# A nanobody against the chaperone PscG

A glycine in a short loop between helices marks this site. Having no side chain, it leaves the backbone open to approach, with a tryptophan, a histidine and leucines close by. The target is PscG, a chaperone of a bacterial type 3 secretion system.

Target sequence: MDTSLIRELAELALAGSGQHCHEEALCIAEWLERLGQDEAARLIRISSLANQGRYQEALAFAHGNPWPALEPWFALCEWHLGLGAALDRRLAGLGGSSDPALADFAAGMRAQVRT

Starting nanobody: EVQLVESGGGLVQAGDSLRLSCTASGRTSSIYLMAWFRQAPGKEREFVSVINVRADITDYADSVRGRFSISADSAKNTVYLQMNSLKPEDTAVYYCAVKRRSGGPVTSNGDPLDHWGQGTQVTVSS

Folding the sequences together gives this model.
Amino acid sequence: MDTSLIRELAELALAGSGQHCHEEALCIAEWLERLGQDEAARLIRISSLANQGRYQEALAFAHGNPWPALEPWFALCEWHLGLGAALDRRLAGLGGSSDPALADFAAGMRAQVRT
Amino acid sequence: EVQLVESGGGLVQAGDSLRLSCTASGRTSSIYLMAWFRQAPGKEREFVSVINVRADITDYADSVRGRFSISADSAKNTVYLQMNSLKPEDTAVYYCAVKRRSGGPVTSNGDPLDHWGQGTQVTVSS
Repeated sequence: MDTSLIRELAELALAGSGQHCHEEALCIAEWLERLGQDEAARLIRISSLANQGRYQEALAFAHGNPWPALEPWFALCEWHLGLGAALDRRLAGLGGSSDPALADFAAGMRAQVRT
Repeated sequence: EVQLVESGGGLVQAGDSLRLSCTASGRTSSIYLMAWFRQAPGKEREFVSVINVRADITDYADSVRGRFSISADSAKNTVYLQMNSLKPEDTAVYYCAVKRRSGGPVTSNGDPLDHWGQGTQVTVSS
């Protein structure tokens, strides 16, 4: 399963409502871990926690994170929790990314933070 | 309406510790963030520390990380700033501020904090 499909599934889980969507997302994440798809599984776990408003638990995955694609979710959690200094440091790192999607995300979020 | 009263400022020597307090009164049940800012002579107000009282999570400016510690006592509607290893560069008026609604980071200039205290002077002599 490619990374873009897994991201789409995680975004659908975020758009889902209630506990039913989060239980299915957890099952999918566990299945993906058994298949060795750790990035996809982590994305699903983090996005599900964030969609439930459990931002602190999602941020627990941020230390030592090896997957840049997860970084925007950590930034979102910092934004919701009011952690402006942490958010600024994270966005500065993303702004230097060679991945234009991450650099664009950082620029956009920095503009929102300044307002 | 919320009112904030800071206390605990004073004159100390470099290397000393000092503890600031800020007590909120009035409509305090909706407080989401409590924060400390400071303004040194000739400088703009800058962020020091914030605590999210709902999640019990903290953040610090790089210049104070490891030396200052923020905590809250929700029963007393009070936030504390423990300042250790004080330096002359920490000399400033320290302000307490609060935000009552969720979302949005605490910026370096204090937006979008709702209410501000009058400040307490901290002076660190070399």

All structures and changes in binding described here come from calculation, not experiment. Residues are numbered sequentially along each chain, without an antibody scheme. Edits are always to the nanobody, and each variant is built on and compared with the running best.

## Around the target's His80

The first edit is Ser102 to Glu in CDR3, where the serine has no steady target contact. The result is a predicted gain, and this variant becomes the running best. Glu102 grazes the target's Tyr55 and His80, while the nanobody's Pro105 picks up packing on Gly82. The longer acidic side chain may suit the polar groups within its reach.

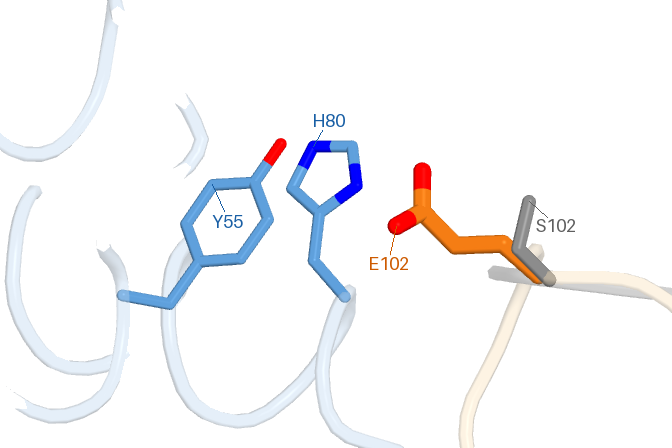
Ser102 to Glu near Tyr55 and His80, with the old side chain in gray, the new one in orange and target residues in blue. Each close-up shows one of several predicted models, with close polar atoms joined by dashes; only those that persist from model to model count as bonds in the text.

Next come Tyr32 to Phe, Asp56 to Asn and Gly103 to Ala. Tyr32 hydrogen-bonds to the target's His80 backbone, Asp56 brushes Gln56, and Gly103 brushes Trp79. The calculation strongly disfavors the combination. Phe32 loses the hydrogen bond, and the nanobody's Asp59 loses its hold on Leu83 and Gly84, though its Val106 gains a backbone bond to Gly82. The missing hydroxyl is a plausible cause, but it is not tested alone.

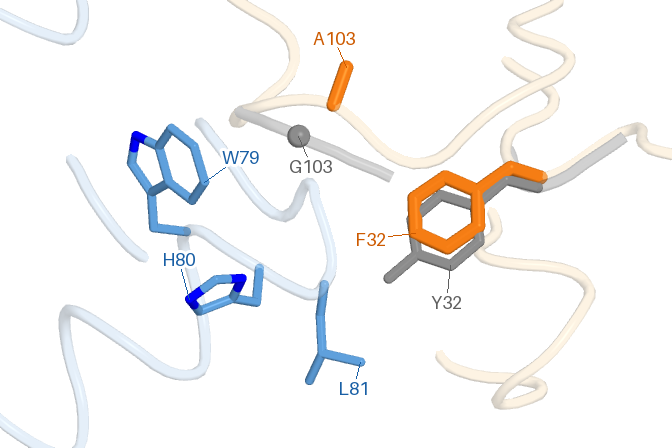
Tyr32 to Phe and Gly103 to Ala beside the target's Trp79, His80 and Leu81.

Ala55 to His changes a CDR2 residue in faint contact with the target's Gln56 and Leu81. It is predicted to be harmless, with no clear benefit, so the alanine stays. His55 packs against Leu81 while Pro105 loses Gly82, changes that may roughly cancel.

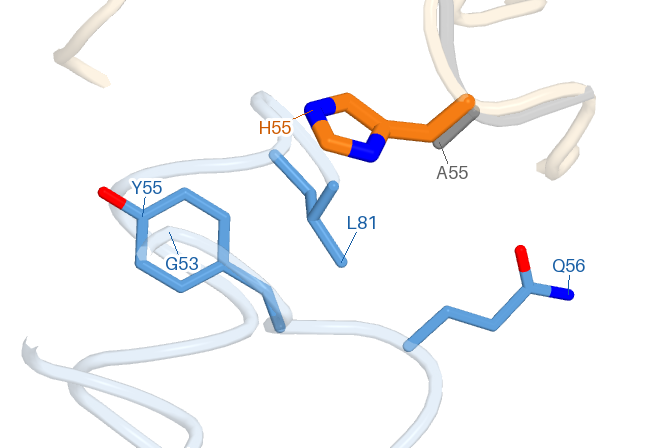
Ala55 to His near the target's Tyr55, Gln56 and Leu81.

Another variant joins Tyr32 to Phe with Gly103 to Ser and Pro105 to Thr. Tyr32 bonds to His80, Gly103 skims Trp79, and Pro105 rests against the target's Trp79, Gly82, Gly84, Leu87 and Val113. The predicted loss is large, and no reliable binding arrangement emerges. Removing a hydroxyl and making a greasy contact more polar could both contribute.

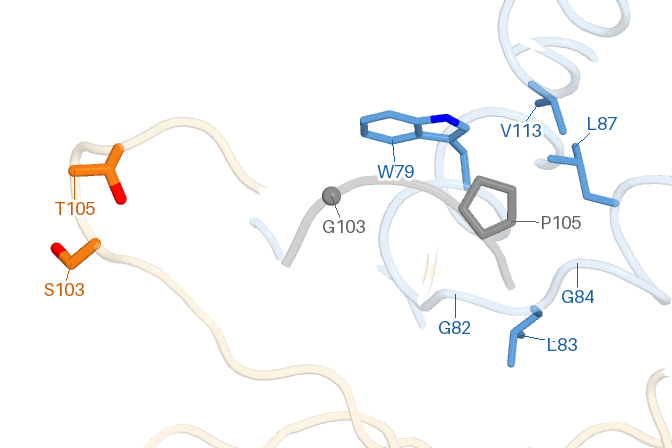
Pro105 to Thr and Gly103 to Ser, overlaid on the earlier pose near Trp79, Leu87 and Val113.

Glu102 to Arg reverses the charge that lightly meets the target's Tyr55 and His80. This is expected to reduce affinity sharply, and the nanobody cannot be placed with confidence. Arginine's length or positive charge may be unwelcome beside the histidine.

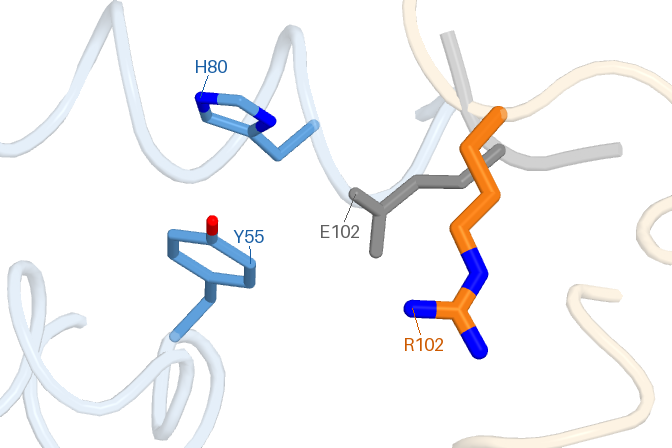
Glu102 to Arg beside the target's Tyr55 and His80.

## The leucines and the tryptophan

Asn52 to Glu, Ile57 to Tyr and Gly103 to Ile come together. Asn52 hydrogen-bonds to the target's Leu81 backbone, Ile57 leans on Leu83, and Gly103 skims Trp79. The set is predicted to impair binding severely, leaving the complex poorly defined. Every replacement is larger, so crowding is a reasonable guess.

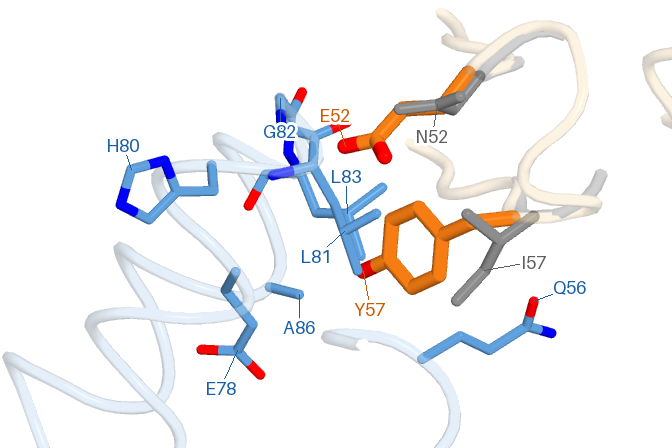
Ile57 to Tyr and Asn52 to Glu, overlaid on the earlier pose near Gln56, Leu81 and Leu83.

Within CDR3, a variant combines Gly103 to Ala, Gly104 to Ala and Pro105 to Glu. Both glycines graze the target's Trp79, Gly104 also grazes Gly82, and the proline covers the hydrophobic patch. A large predicted loss follows, with no dependable pose. A charge on that patch is probably costly, and the alanines may restrict the loop's turn.

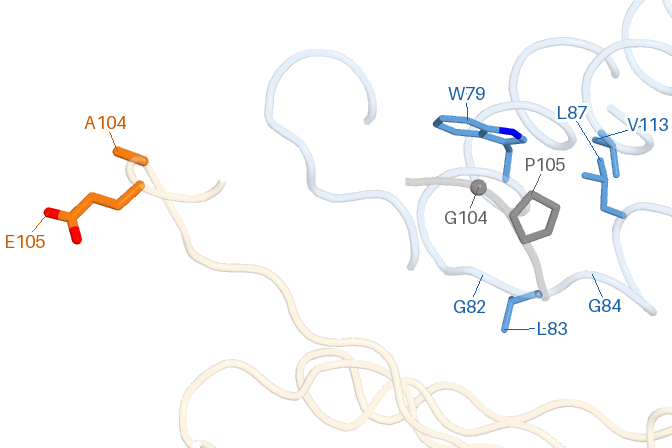
Pro105 to Glu and Gly104 to Ala, overlaid on the earlier pose near Trp79, Gly82 and Leu87.

Tyr32 to Pro, Ile57 to Leu and Glu102 to Leu span all three CDRs. The old residues bond to the target's His80, lean on Leu83, and brush Tyr55 and His80, respectively. The calculation strongly disfavors this variant and finds no convincing placement. Polar groups vanish near His80, but the edits' separate effects are unknown.

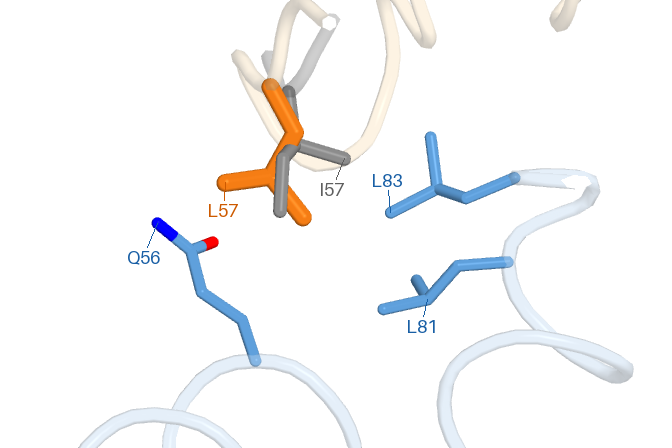
Ile57 to Leu near the target's Gln56, Leu81 and Leu83.

Back in CDR3, the edits are Glu102 to Pro, Gly104 to Val and Pro105 to Val, replacing light contacts around the target's His80 and Trp79 and the packing on its hydrophobic patch. They are predicted to be very harmful, and the pose becomes uncertain. Shifting a proline and replacing a glycine could reshape the loop.

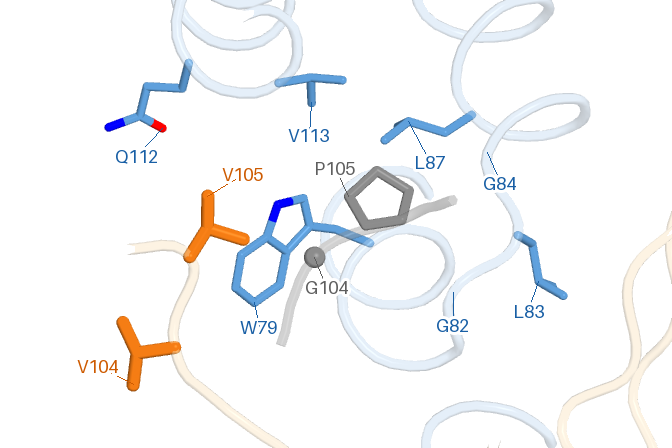
Pro105 to Val and Gly104 to Val, overlaid on the earlier pose near Trp79, Gly82 and Val113.

Glu102 to Tyr puts a ring where the acid brushes the target's Tyr55 and His80. Predicted affinity falls steeply, with no trustworthy complex. Since serine is accommodated here and arginine is not, bulk may matter more than the missing charge.

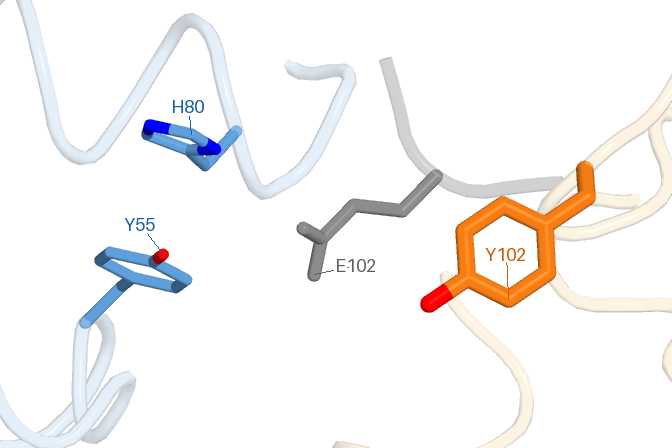
Glu102 to Tyr, overlaid on the earlier pose beside Tyr55 and His80.

## The backbone from Leu81 to Ala86

Asp59 to His alters a well-connected CDR2 residue. The aspartate packs against the target's Leu83, Ala85 and Ala86, hydrogen-bonds to the backbone of Gly84, Ala85 and Ala86, and forms a salt bridge with Arg89. The outcome is a large predicted loss, without a settled pose. A carboxylate suits the free backbone NH groups at the start of a helix, and histidine probably cannot substitute.

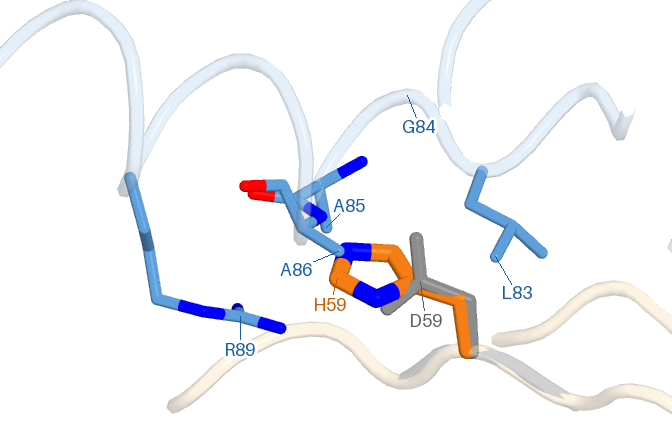
Asp59 to His, overlaid on the earlier pose beside Gly84, Ala85, Ala86 and Arg89.

Asn52 to Thr replaces the amide that bonds to the target's Leu81 backbone. It is expected to reduce affinity greatly, and the placement is unreliable. The shorter, branched threonine may fail to reach the backbone.

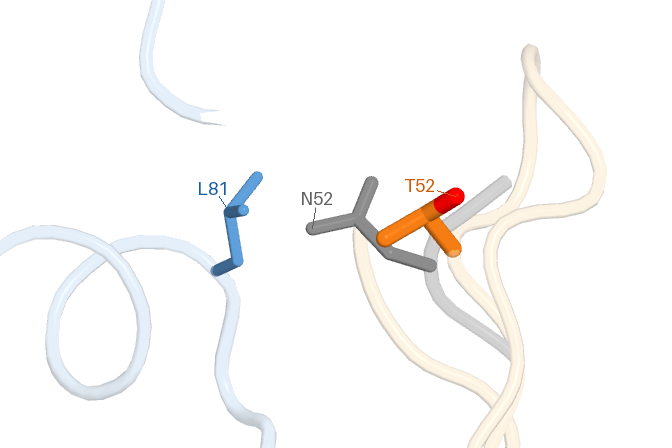
Asn52 to Thr, overlaid on the earlier pose next to Leu81.

Pro105 to Met changes only the residue seated among the target's Trp79, Gly82, Gly84, Leu87 and Val113. The calculation strongly disfavors it and yields no firm pose. Hydrophobicity alone seems insufficient, and proline's compact shape or backbone constraint probably matters.

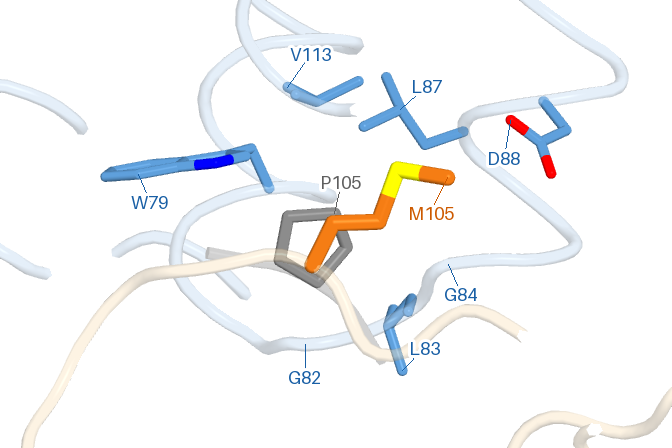
Pro105 to Met among the target's Trp79, Gly82, Leu87 and Val113.

Asp59 to Asn keeps the size of the side chain that engages the target's Gly84 to Ala86 backbone and Arg89. Even so, it is predicted to impair binding severely, with no credible arrangement. Taken with the histidine result, this suggests that the charged carboxylate itself is needed.

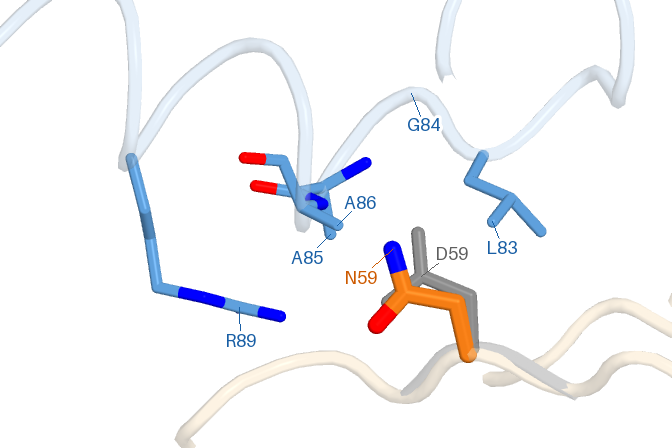
Asp59 to Asn, overlaid on the earlier pose beside Gly84, Ala85, Ala86 and Arg89.

## Gly82 and its surroundings

Leu33 to Asn arrives with Lys99 to Gln and Ser108 to Asp. Leu33 rests on the target's Gly82, while the other two have no steady target contact. The combination is expected to enhance affinity and becomes the running best. Asn33 hydrogen-bonds to the Leu81 backbone and Val106 pairs its backbone with Gly82, which Pro105 no longer packs against. Gln99 and Asp108 stay clear of the target. A polar partner may suit this exposed backbone, though no edit can be credited separately.

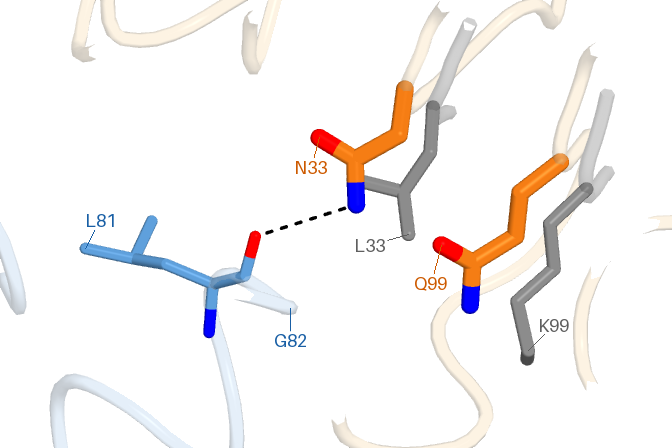
Leu33 to Asn and Lys99 to Gln, shown with the target's Leu81 and Gly82.

Thr107 to Gly removes a side chain that only skims the target's Gly84 and Val113. It is predicted to be very harmful, leaving the pose in doubt. Such faint contacts do not explain the result, though glycine might loosen CDR3.

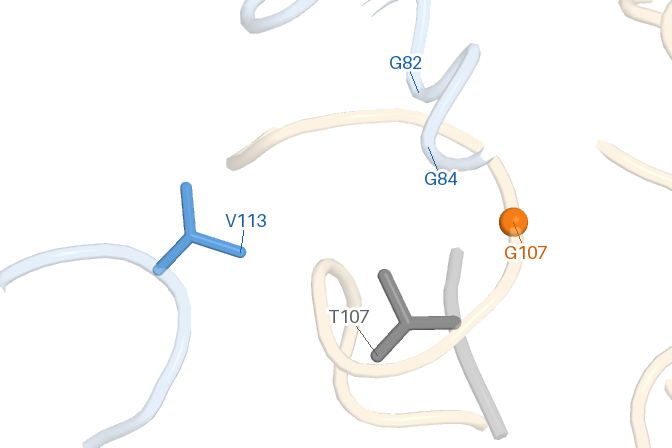
Thr107 to Gly, overlaid on the earlier pose near Gly82, Gly84 and Val113.

Ile57 to Phe enlarges the residue lying against the target's Leu81 and Leu83. The predicted loss is large. Phe57 keeps those contacts and also reaches Gln56 and Leu59, so the contacts do not account for it. The ring may simply fit less comfortably.

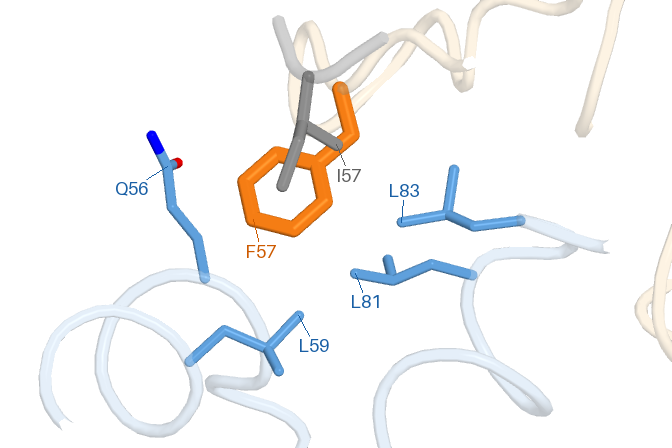
Ile57 to Phe among the target's Gln56, Leu59, Leu81 and Leu83.

Asn33 to Lys, Pro105 to Lys and Val106 to Ile replace residues that bond to the target's Leu81, cover Trp79, Leu87 and Val113, and pair with Gly82, respectively. The calculation strongly disfavors the trio and gives no secure placement. Either lysine could be too long or too charged for its spot.

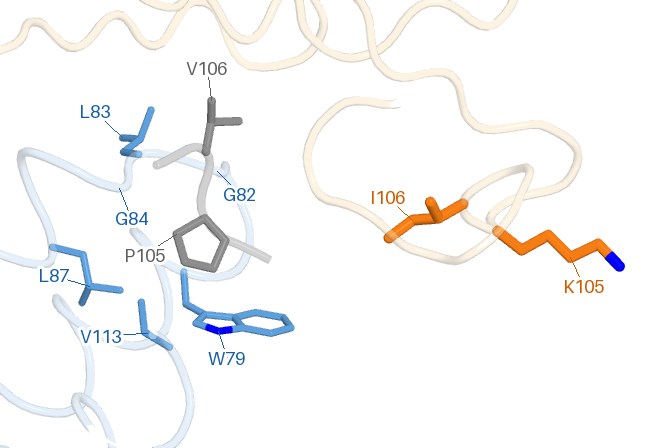
Pro105 to Lys and Val106 to Ile, overlaid on the earlier pose near Trp79, Gly82 and Leu87.

## The whole interface

The best design carries Ser102 to Glu, Leu33 to Asn, Lys99 to Gln and Ser108 to Asp. It is predicted to bind far better than the start, with moderate confidence in the modelled interface, where Glu102 now hydrogen-bonds to the target's His80.

Final nanobody: EVQLVESGGGLVQAGDSLRLSCTASGRTSSIYNMAWFRQAPGKEREFVSVINVRADITDYADSVRGRFSISADSAKNTVYLQMNSLKPEDTAVYYCAVQRREGGPVTDNGDPLDHWGQGTQVTVSS

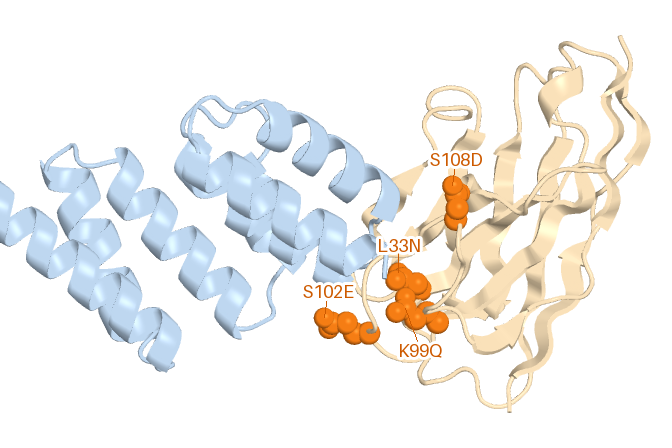
The final complex, with the target in pale blue, the nanobody in pale orange and side chains that differ from the start as orange spheres.

The predictions favor a binder that satisfies the target's exposed backbone from His80 to Ala86. On the nanobody, that means a carboxylate at 59 facing the helix start and Arg89, an asparagine at 52 for Leu81, and the Val106 backbone against Gly82. Asn33 and the hydroxyl of Tyr32 fit this pattern, although their evidence comes from combined edits.

They also favor compact packing, with Pro105 on the target's Trp79, Leu87 and Val113, and Ile57 on Leu81 and Leu83. Glutamate is preferred at 102, Thr107 is worth keeping, and the glycines at 103 and 104 are probably best left alone. The changes they argue against are neutralizing Asp59, shortening Asn52, replacing Pro105, and putting an aromatic ring at 57 or a bulky side chain at 102.